# Mutating a nanobody against a bacterial P-II nitrogen regulator

The surface this nanobody covers on its target, a bacterial P-II family nitrogen regulator, consists of two neighboring helices and an adjoining loop. Small alanine side chains lie along the helices, bordered by glutamates, while the loop presents an arginine and a lysine. Every structure and binding effect described here comes from computation, with none measured experimentally.

Target sequence: MKKIEAVIKPFKIDDVKDALGEMGIDGMTITEVKGHGRQKGHTELYRGAEYVVDFVPKVKIEMVVSEERVEEAVQAICAAARTGKVGDGKIFISPVEQVIRIRTGERDQDAI

Starting nanobody sequence: EVQLVESGGGLVQAGGSLRLSCVASGILVSQVAMAWYRQPPGNERDWVATIFRKQLNYADSVKGRFTVSRDNAKNTLYLQMNSLEPEDTATYYCWDEFNRIWGQGTLVTVSS

The predicted pose of the binder on its target:
């Protein structure tokens, strides 16, 4: 089993949710985050001085999938989230030792 | 072995239309994310459009003018390009995102 963490532009969240939902991936967690990179910033004034804001809002979407579904999920996320511009984000994939559904006590494949 | 062969490029006047084709072998275009990229003369490849399952996504510069589609029976990806502008001049590439295979490209030249 793998955990997929996708950090994407906030305005792409609904497109990614819809794409994953169409392939039967409904169990996901969303976290609002801020990213630092070389994206286009904007100038802000603070006490009459200009400065560039480098941290921008992003959304992190997390899900656990079976190993055979990882590539399909990655393609769906990339296809839905891409703008072709800097700051489209990244996907991180990590192993998951166990999954336990709190309601039922189901484990691993039965819990996802 | 995956192979992608683009065709349909040529010279067209501004405001005109072209339809590009990408015939695939070694994969099913219905099963993987497929994309169009373009490389303007002397520039980097830019993302144009992606199709995966029911998801269609376009770069802002081509929205409303270009349509990506596929014919699963012919295992062929299409790019319908309408309202062409001189800045659309580029070599257009078909991309298999899953296998990370490029086609050889087809040249589109849009004259004013």
């Amino acid at each position: 089993m793998k955990k997929i963490e996708a950090v994407i532009k906030p305005f792409k969240i609904d497109d990614v949710k819809d794409a994953l939902g169409e392939m039967g991936i409904d169990g996901m967690t969303i976290t609002e985050v801020k990213g630092h990179g070389r994206q286009k910033g904007h100038t802000e004034l603070y006490r009459g001085a200009e400065y560039v804001v480098d941290f921008v809002p992003k959304v992190k979407i997390e899900m656990v999938v079976s190993e055979e579904r990882v590539e399909e999920a990655v393609q769906a996320i990339c296809a839905a989230a891409r703008t072709g511009k800097v700051g489209d984000g990244k996907i991180f994939i990590s192993p998951v030792e166990q999954v336990i559904r709190i309601r039922t006590g189901e484990r691993d494949q039965d819990a996802i | 072995e995956v192979q992608l062969v683009e065709s349909g490029g040529g010279l067209v006047q501004a405001g005109g239309s072209l339809r590009l084709s990408c015939v695939a072998s070694g994969i099913l275009v219905s099963q993987v994310a497929m994309a169009w990229y373009r490389q303007p003369p002397g520039n980097e490849r830019d993302w144009v459009a992606t199709i995966f399952r029911k998801q269609l996504n376009y770069a802002d510069s081509v929205k409303g003018r270009f349509t990506v589609s596929r014919d699963n029976a012919k295992n062929t990806l299409y790019l319908q390009m309408n309202s062409l502008e001189p800045e659309d001049t580029a070599t257009y590439y078909c991309w298999d995102e899953f296998n990370r295979i490029w086609g050889q490209g087809t040249l589109v030249t849009v004259s004013s």

Residues are numbered sequentially along each chain, without an antibody numbering scheme. In the starting model, the binder's CDR2 lies across both helices, A33 in CDR1 hydrogen-bonds through its backbone to target Q75, and CDR3 reaches target E71, Q75 and R82. Framework residue W47 rests on target R82, T83 and G84, and D60 forms a salt bridge with target K85.

All mutations are in the binder. Each candidate is made from, and compared with, the working design, meaning the best design so far.

## 1. E97N

E97N, in CDR3, is computed to be strongly unfavorable. The original glutamate forms a salt bridge with target R82, and the candidate has no reliable bound structure. Asparagine is shorter and neutral, so the loss of charge pairing is a plausible cause.

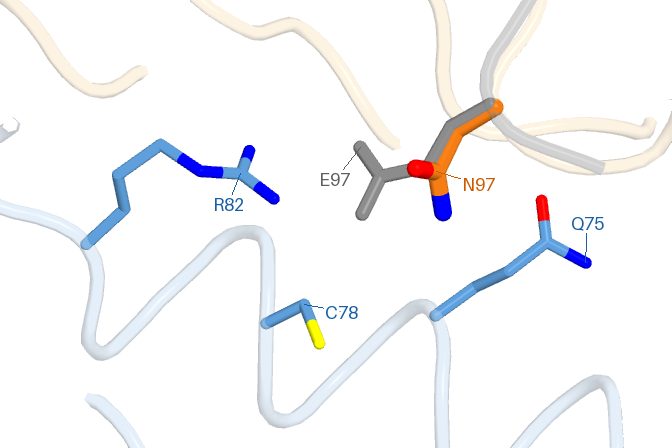
E97N laid onto the earlier design's pose near target Q75, C78 and R82, with the old side chain gray, the new one orange and target residues blue. Throughout, dashed lines are the polar contacts of just the one model drawn; the text counts only contacts that most of the models share.

## 2. N57I

The calculation heavily disfavors N57I in CDR2. N57 hydrogen-bonds to target K12 and to the backbone of target A79 and R82. An isoleucine side chain can make none of these bonds, which may explain why the model cannot settle on a binding mode.

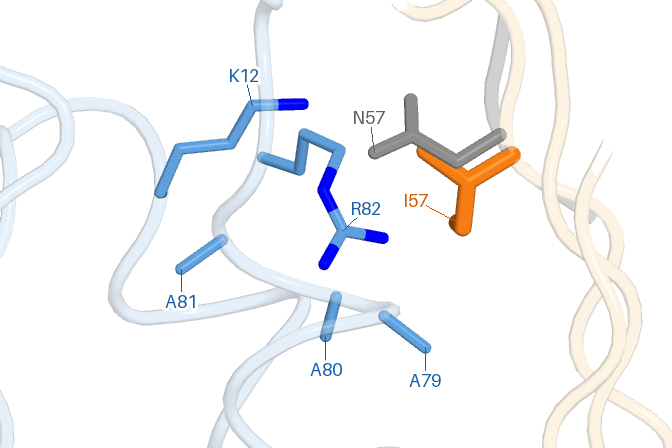
N57I beside target K12, A79, A80, A81 and R82.

## 3. E97Y

E97Y is predicted to impair binding severely. As with asparagine, the placement of the binder becomes uncertain. A small amide and a large aromatic both fall short here, suggesting that the negative charge facing target R82 is what matters.

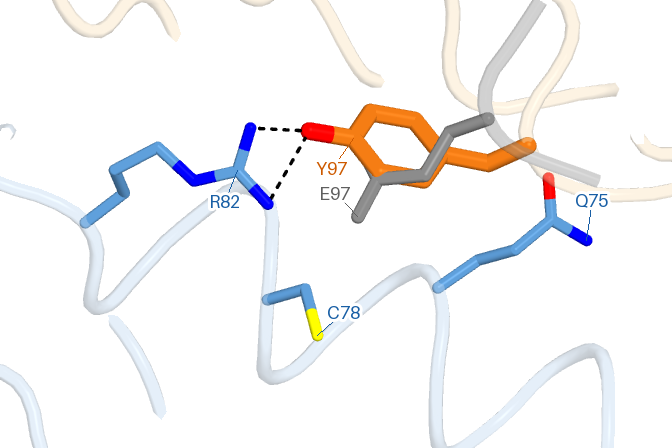
E97Y near target Q75, C78 and R82.

## 4. A59Q

For A59Q, in CDR2, the predicted effect is neutral. Alanine only grazes target T83, and the longer glutamine does no more. The working design keeps A59.

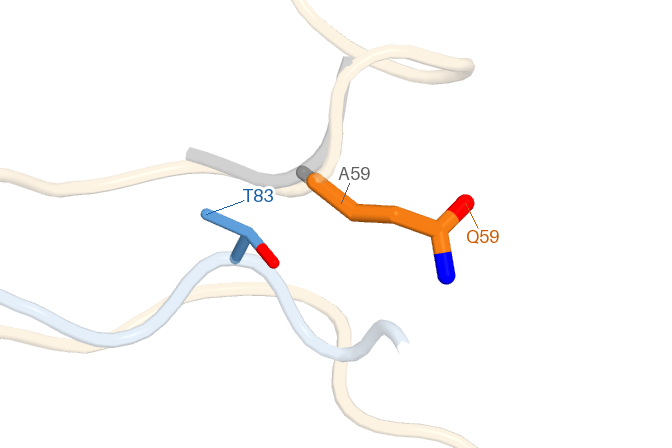
A59Q next to target T83.

## 5. F98R/R100Q

The CDR3 pair F98R/R100Q is computed to be favorable. R98 lies against target E71 and Q75, as the phenylalanine did, while neither arginine nor glutamine at 100 holds a lasting contact with the target.

Arginine may suit this polar, acidic edge better than an aromatic ring, but no salt bridge appears, and the gain cannot be assigned to either mutation alone. Both enter the working design.

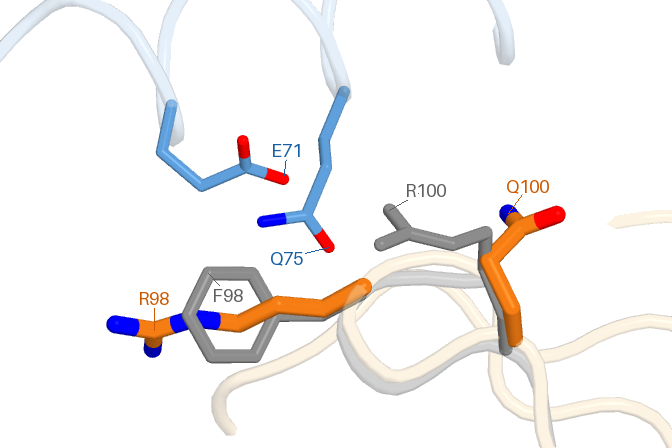
F98R/R100Q, with target E71 and Q75.

## 6. Q55T

With Q55T in CDR2, the nanobody is more likely to bind, by the model. Glutamine touches target A19, whereas threonine sits against A79 and A80 on the other helix. Binder R53 also gains packing against target E22.

The short, branched side chain probably fits well on the flat alanine surface and may let the loop settle differently. T55 is carried forward.

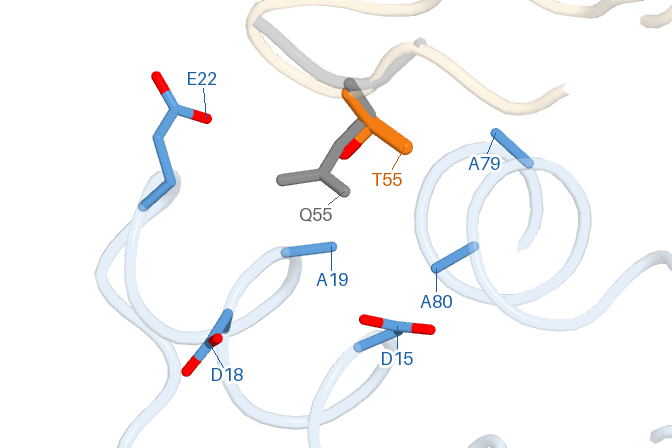
Q55T among target D15, D18, A19, E22, A79 and A80.

## 7. F52N/R98K

F52N/R98K, spanning CDR2 and CDR3, has a strongly negative predicted effect. In the working design, F52 covers target E72, Q75 and A76, and R98 meets E71 and Q75. The candidate yields no dependable pose. Removing the ring is the more drastic chemical change, since lysine keeps the charge at 98, but this pair does not separate the two.

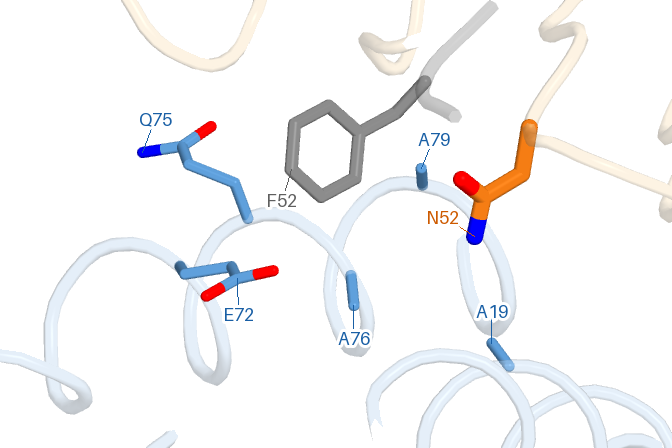
F52N, with target A19, E72, Q75, A76 and A79.

## 8. T50I

T50I, in CDR2, is predicted to improve binding. Threonine contacts target A79 and hydrogen-bonds to target R82. Isoleucine keeps the first contact and gives up the second.

A more hydrophobic partner for the alanine methyl group seems to be worth more than that hydrogen bond, perhaps because R82 still has polar partners in binder N57 and E97. The working design takes I50.

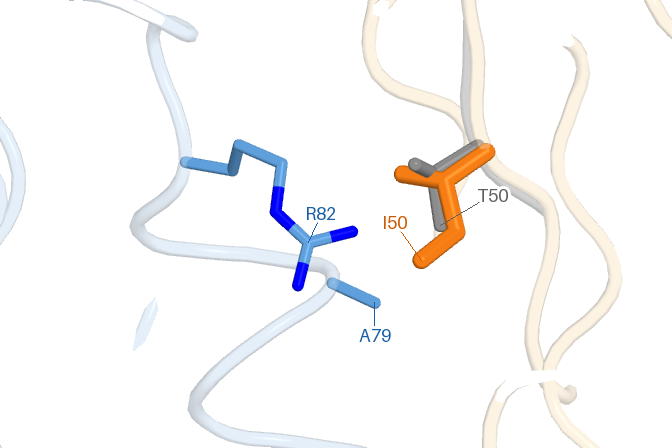
T50I beside target A79 and R82.

## 9. F52W/R98I

The calculation strongly disfavors F52W/R98I. Tryptophan retains the contacts with target E72, Q75 and A76 and adds A79, while I98 keeps Q75 but loses E71. Binder R53 gains packing on target E72, at the cost of its contact with M23 and both its packing and salt bridge with E22.

The larger ring may displace its neighbor in CDR2, although the mutation at 98 could also contribute.

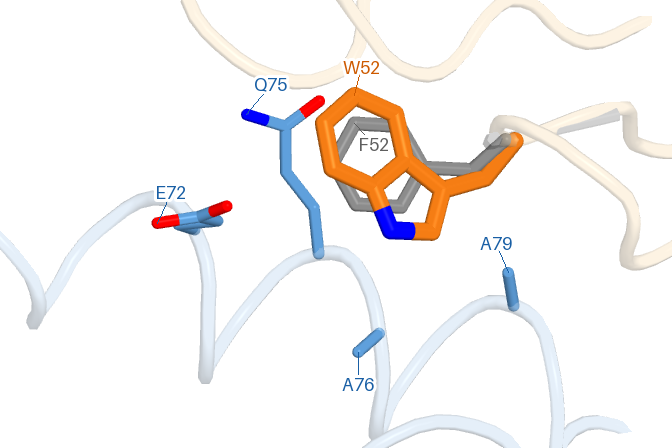
F52W against target E72, Q75, A76 and A79.

## 10. F52K

F52K leaves the nanobody far less likely to bind, by the model. The phenylalanine's fit against target E72, Q75 and A76 gives way to an uncertain complex. This single mutation shows that position 52 is sensitive in its own right. Despite the nearby glutamate, a flexible charged chain appears to be a poor substitute for a flat ring.

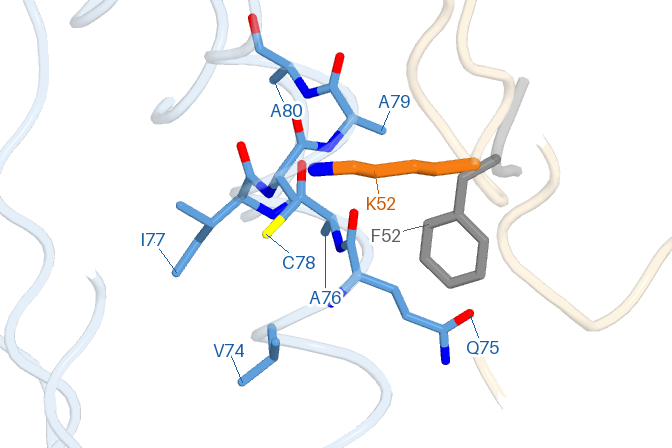
F52K laid onto the earlier design's pose, alongside target residues V74 through A80.

## 11. R53K

R53K, in CDR2, is computed to be roughly neutral. Arginine bridges target E22 and E72 and packs against E22 and M23. Lysine engages only E72, through packing and a salt bridge. The reach to E22 and M23 thus seems dispensable when a positive charge still meets E72. R53 stays.

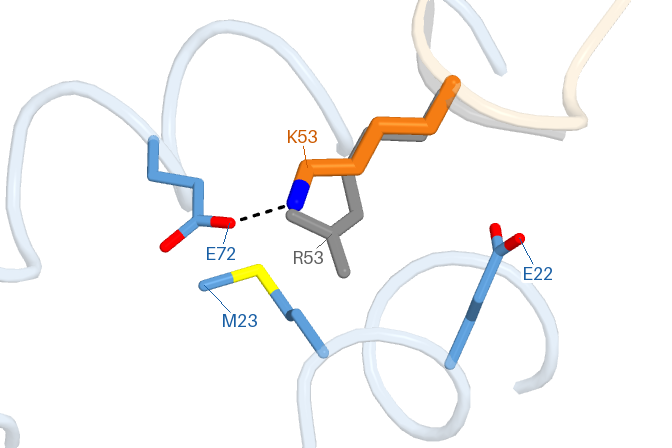
R53K near target E22, M23 and E72.

## 12. R98M

Predicted binding is essentially unchanged by R98M. Methionine keeps the contact with target E71 and drops the one with Q75. A positive charge is apparently not required at 98, which argues against a simple electrostatic explanation for candidate 5. The working design retains R98.

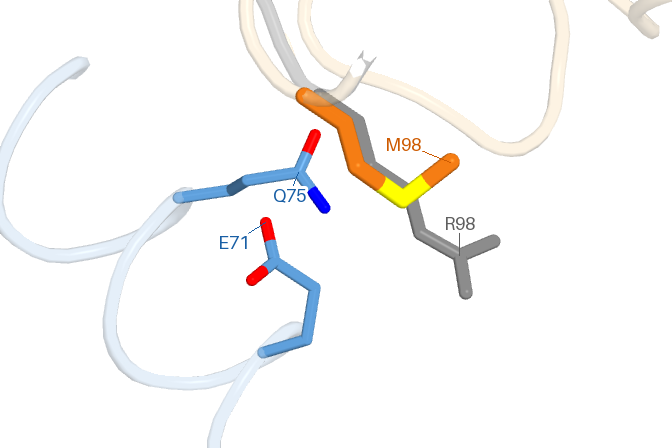
R98M beside target E71 and Q75.

## 13. I50L/F52H

I50L/F52H is computed to be highly unfavorable. Leucine contacts target A79 just as isoleucine does. Histidine keeps target Q75 and A76 but trades E72 for A79, and binder R53 no longer packs against target E22.

The smaller, more polar ring may cover the helix less well, or leucine's different branching may fit poorly. Their contributions remain unresolved.

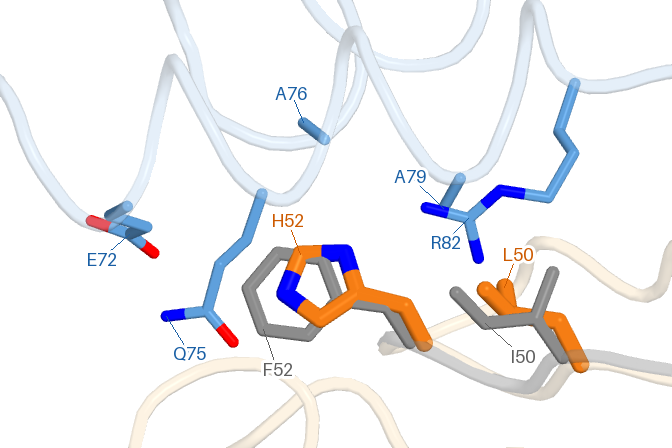
I50L/F52H, with target E72, Q75, A76, A79 and R82.

## 14. F52Y

The calculation neither favors nor disfavors F52Y. Tyrosine reproduces the packing on target E72, Q75 and A76, and its hydroxyl adds no new bond. Preserving the six-membered aromatic ring is probably what makes the swap tolerable. F52 remains in place.

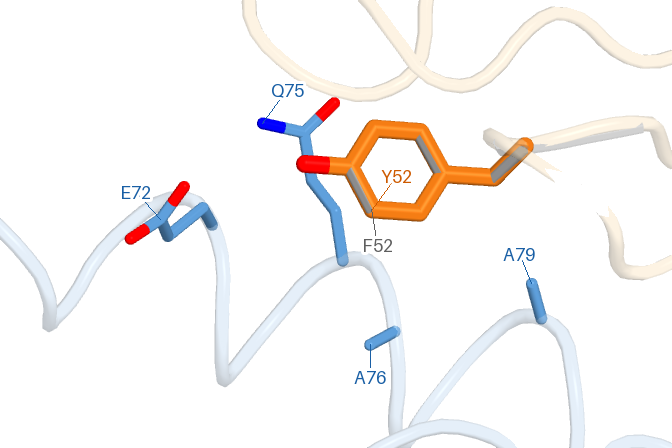
F52Y against target E72, Q75, A76 and A79.

## 15. I50W

For I50W, the predicted effect is sharply negative. Isoleucine rests on target A79, but with tryptophan the model finds no convincing placement for the binder. A space that accepts threonine and isoleucine is probably too tight for an indole ring, so hydrophobicity helps only within a size limit.

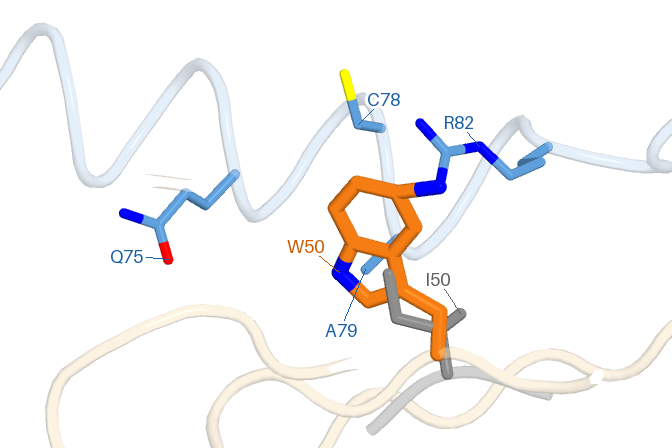
I50W near target Q75, C78, A79 and R82.

## 16. A59L

A59L makes no appreciable difference to predicted binding. Leucine, like alanine and glutamine, merely brushes target T83. This position seems too peripheral for either a polar or a hydrophobic extension to help, and alanine is kept.

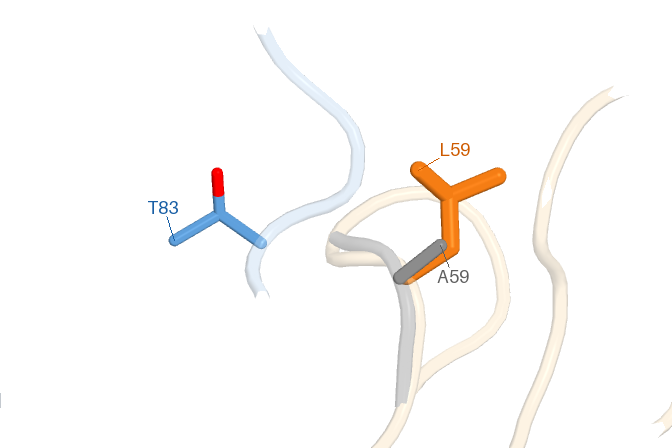
A59L next to target T83.

## 17. R98L

With R98L, the nanobody is about as likely to bind as before, by the model. Leucine preserves the packing on both target E71 and Q75. Together with methionine, it suggests that an aliphatic side chain can do what arginine does here. The working design is unchanged.

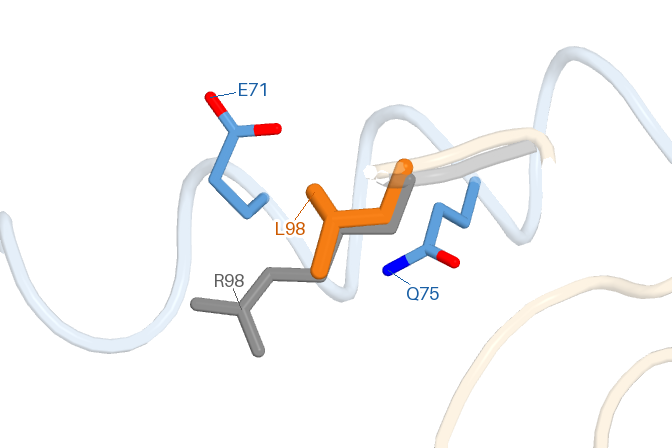
R98L beside target E71 and Q75.

## 18. T55Y/A59T

T55Y/A59T is predicted to impair binding substantially. Tyrosine touches target A19 in addition to A79 and A80, while T59 still only skims T83. Binder R53 loses its packing and salt bridge with target E22.

Given the tolerance seen at 59, crowding by the tyrosine is the likelier cause, though it is not tested alone. The E22 loss is probably not the whole explanation, since R53K also gives up those contacts.

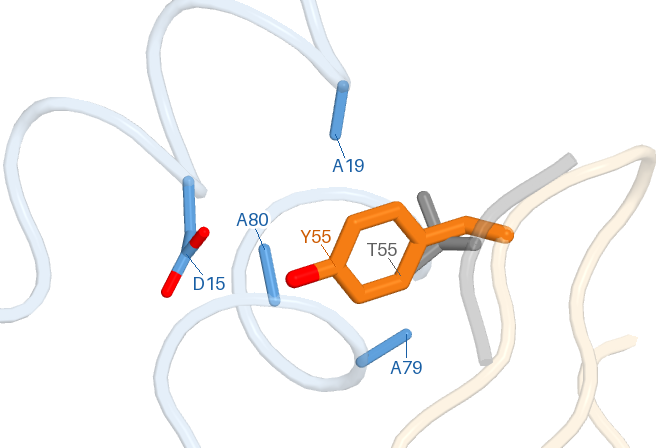
T55Y among target D15, A19, A79 and A80.

## 19. I50T/T55V

The calculation disfavors I50T/T55V. T50 keeps the contact with target A79 and restores the hydrogen bond to R82. V55 adds target A19 to the A79 and A80 contacts, and binder R53 loses its packing on target E22.

Undoing the favorable mutation from candidate 8 could account for the decline, so the effect of valine itself remains uncertain. I50 and T55 are retained.

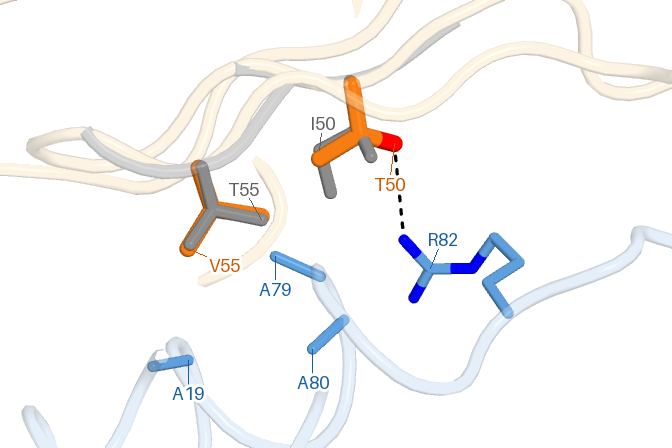
I50T/T55V, with target A19, A79, A80 and R82.

## The resulting design

The best design overall is candidate 8, which carries T50I/Q55T/F98R/R100Q. It is predicted to bind much better than the starting nanobody, and its interface is modelled with confidence.

Final nanobody sequence: EVQLVESGGGLVQAGGSLRLSCVASGILVSQVAMAWYRQPPGNERDWVAIIFRKTLNYADSVKGRFTVSRDNAKNTLYLQMNSLEPEDTATYYCWDERNQIWGQGTLVTVSS

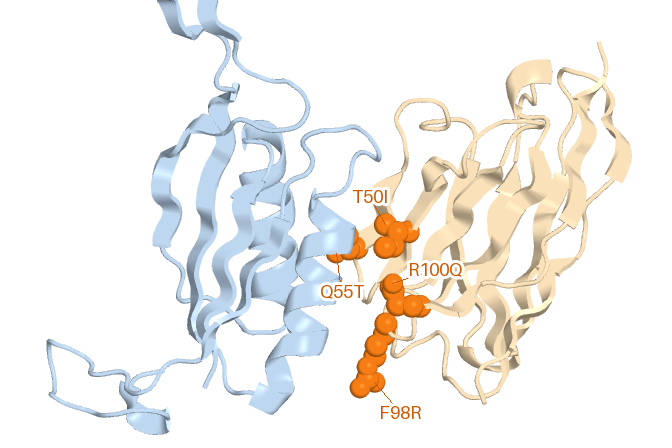
The whole final complex, with the target pale blue, the binder pale orange and side chains that differ from the start as orange spheres.

## What the target wants from a binder

The predictions favor closely sized side chains along the helix running from target E72 to A80. Binder position 50 prefers isoleucine over A79, even at the price of a hydrogen bond. Position 52 suits phenylalanine or tyrosine against E72, Q75 and A76, and position 55 does best with a compact threonine on A79 and A80.

Around this core, they favor specific polar partners: binder E97 for target R82, binder N57 for the backbone of A79 and R82, and arginine or lysine at 53 for target E72. Binder A33, W47, K54 and D60 also hold contacts, but are never varied. Position 98 accepts arginine, methionine or leucine, and position 59 offers no gain from glutamine or leucine.

The calculations argue against removing the charge at 97, making 57 hydrophobic, or placing tryptophan at 50 or lysine at 52. Asparagine, histidine or tryptophan at 52 and tyrosine at 55 also look risky, though each appears only alongside another mutation. On this surface, predicted binding seems to depend more on how well a side chain fits than on how many target residues it reaches.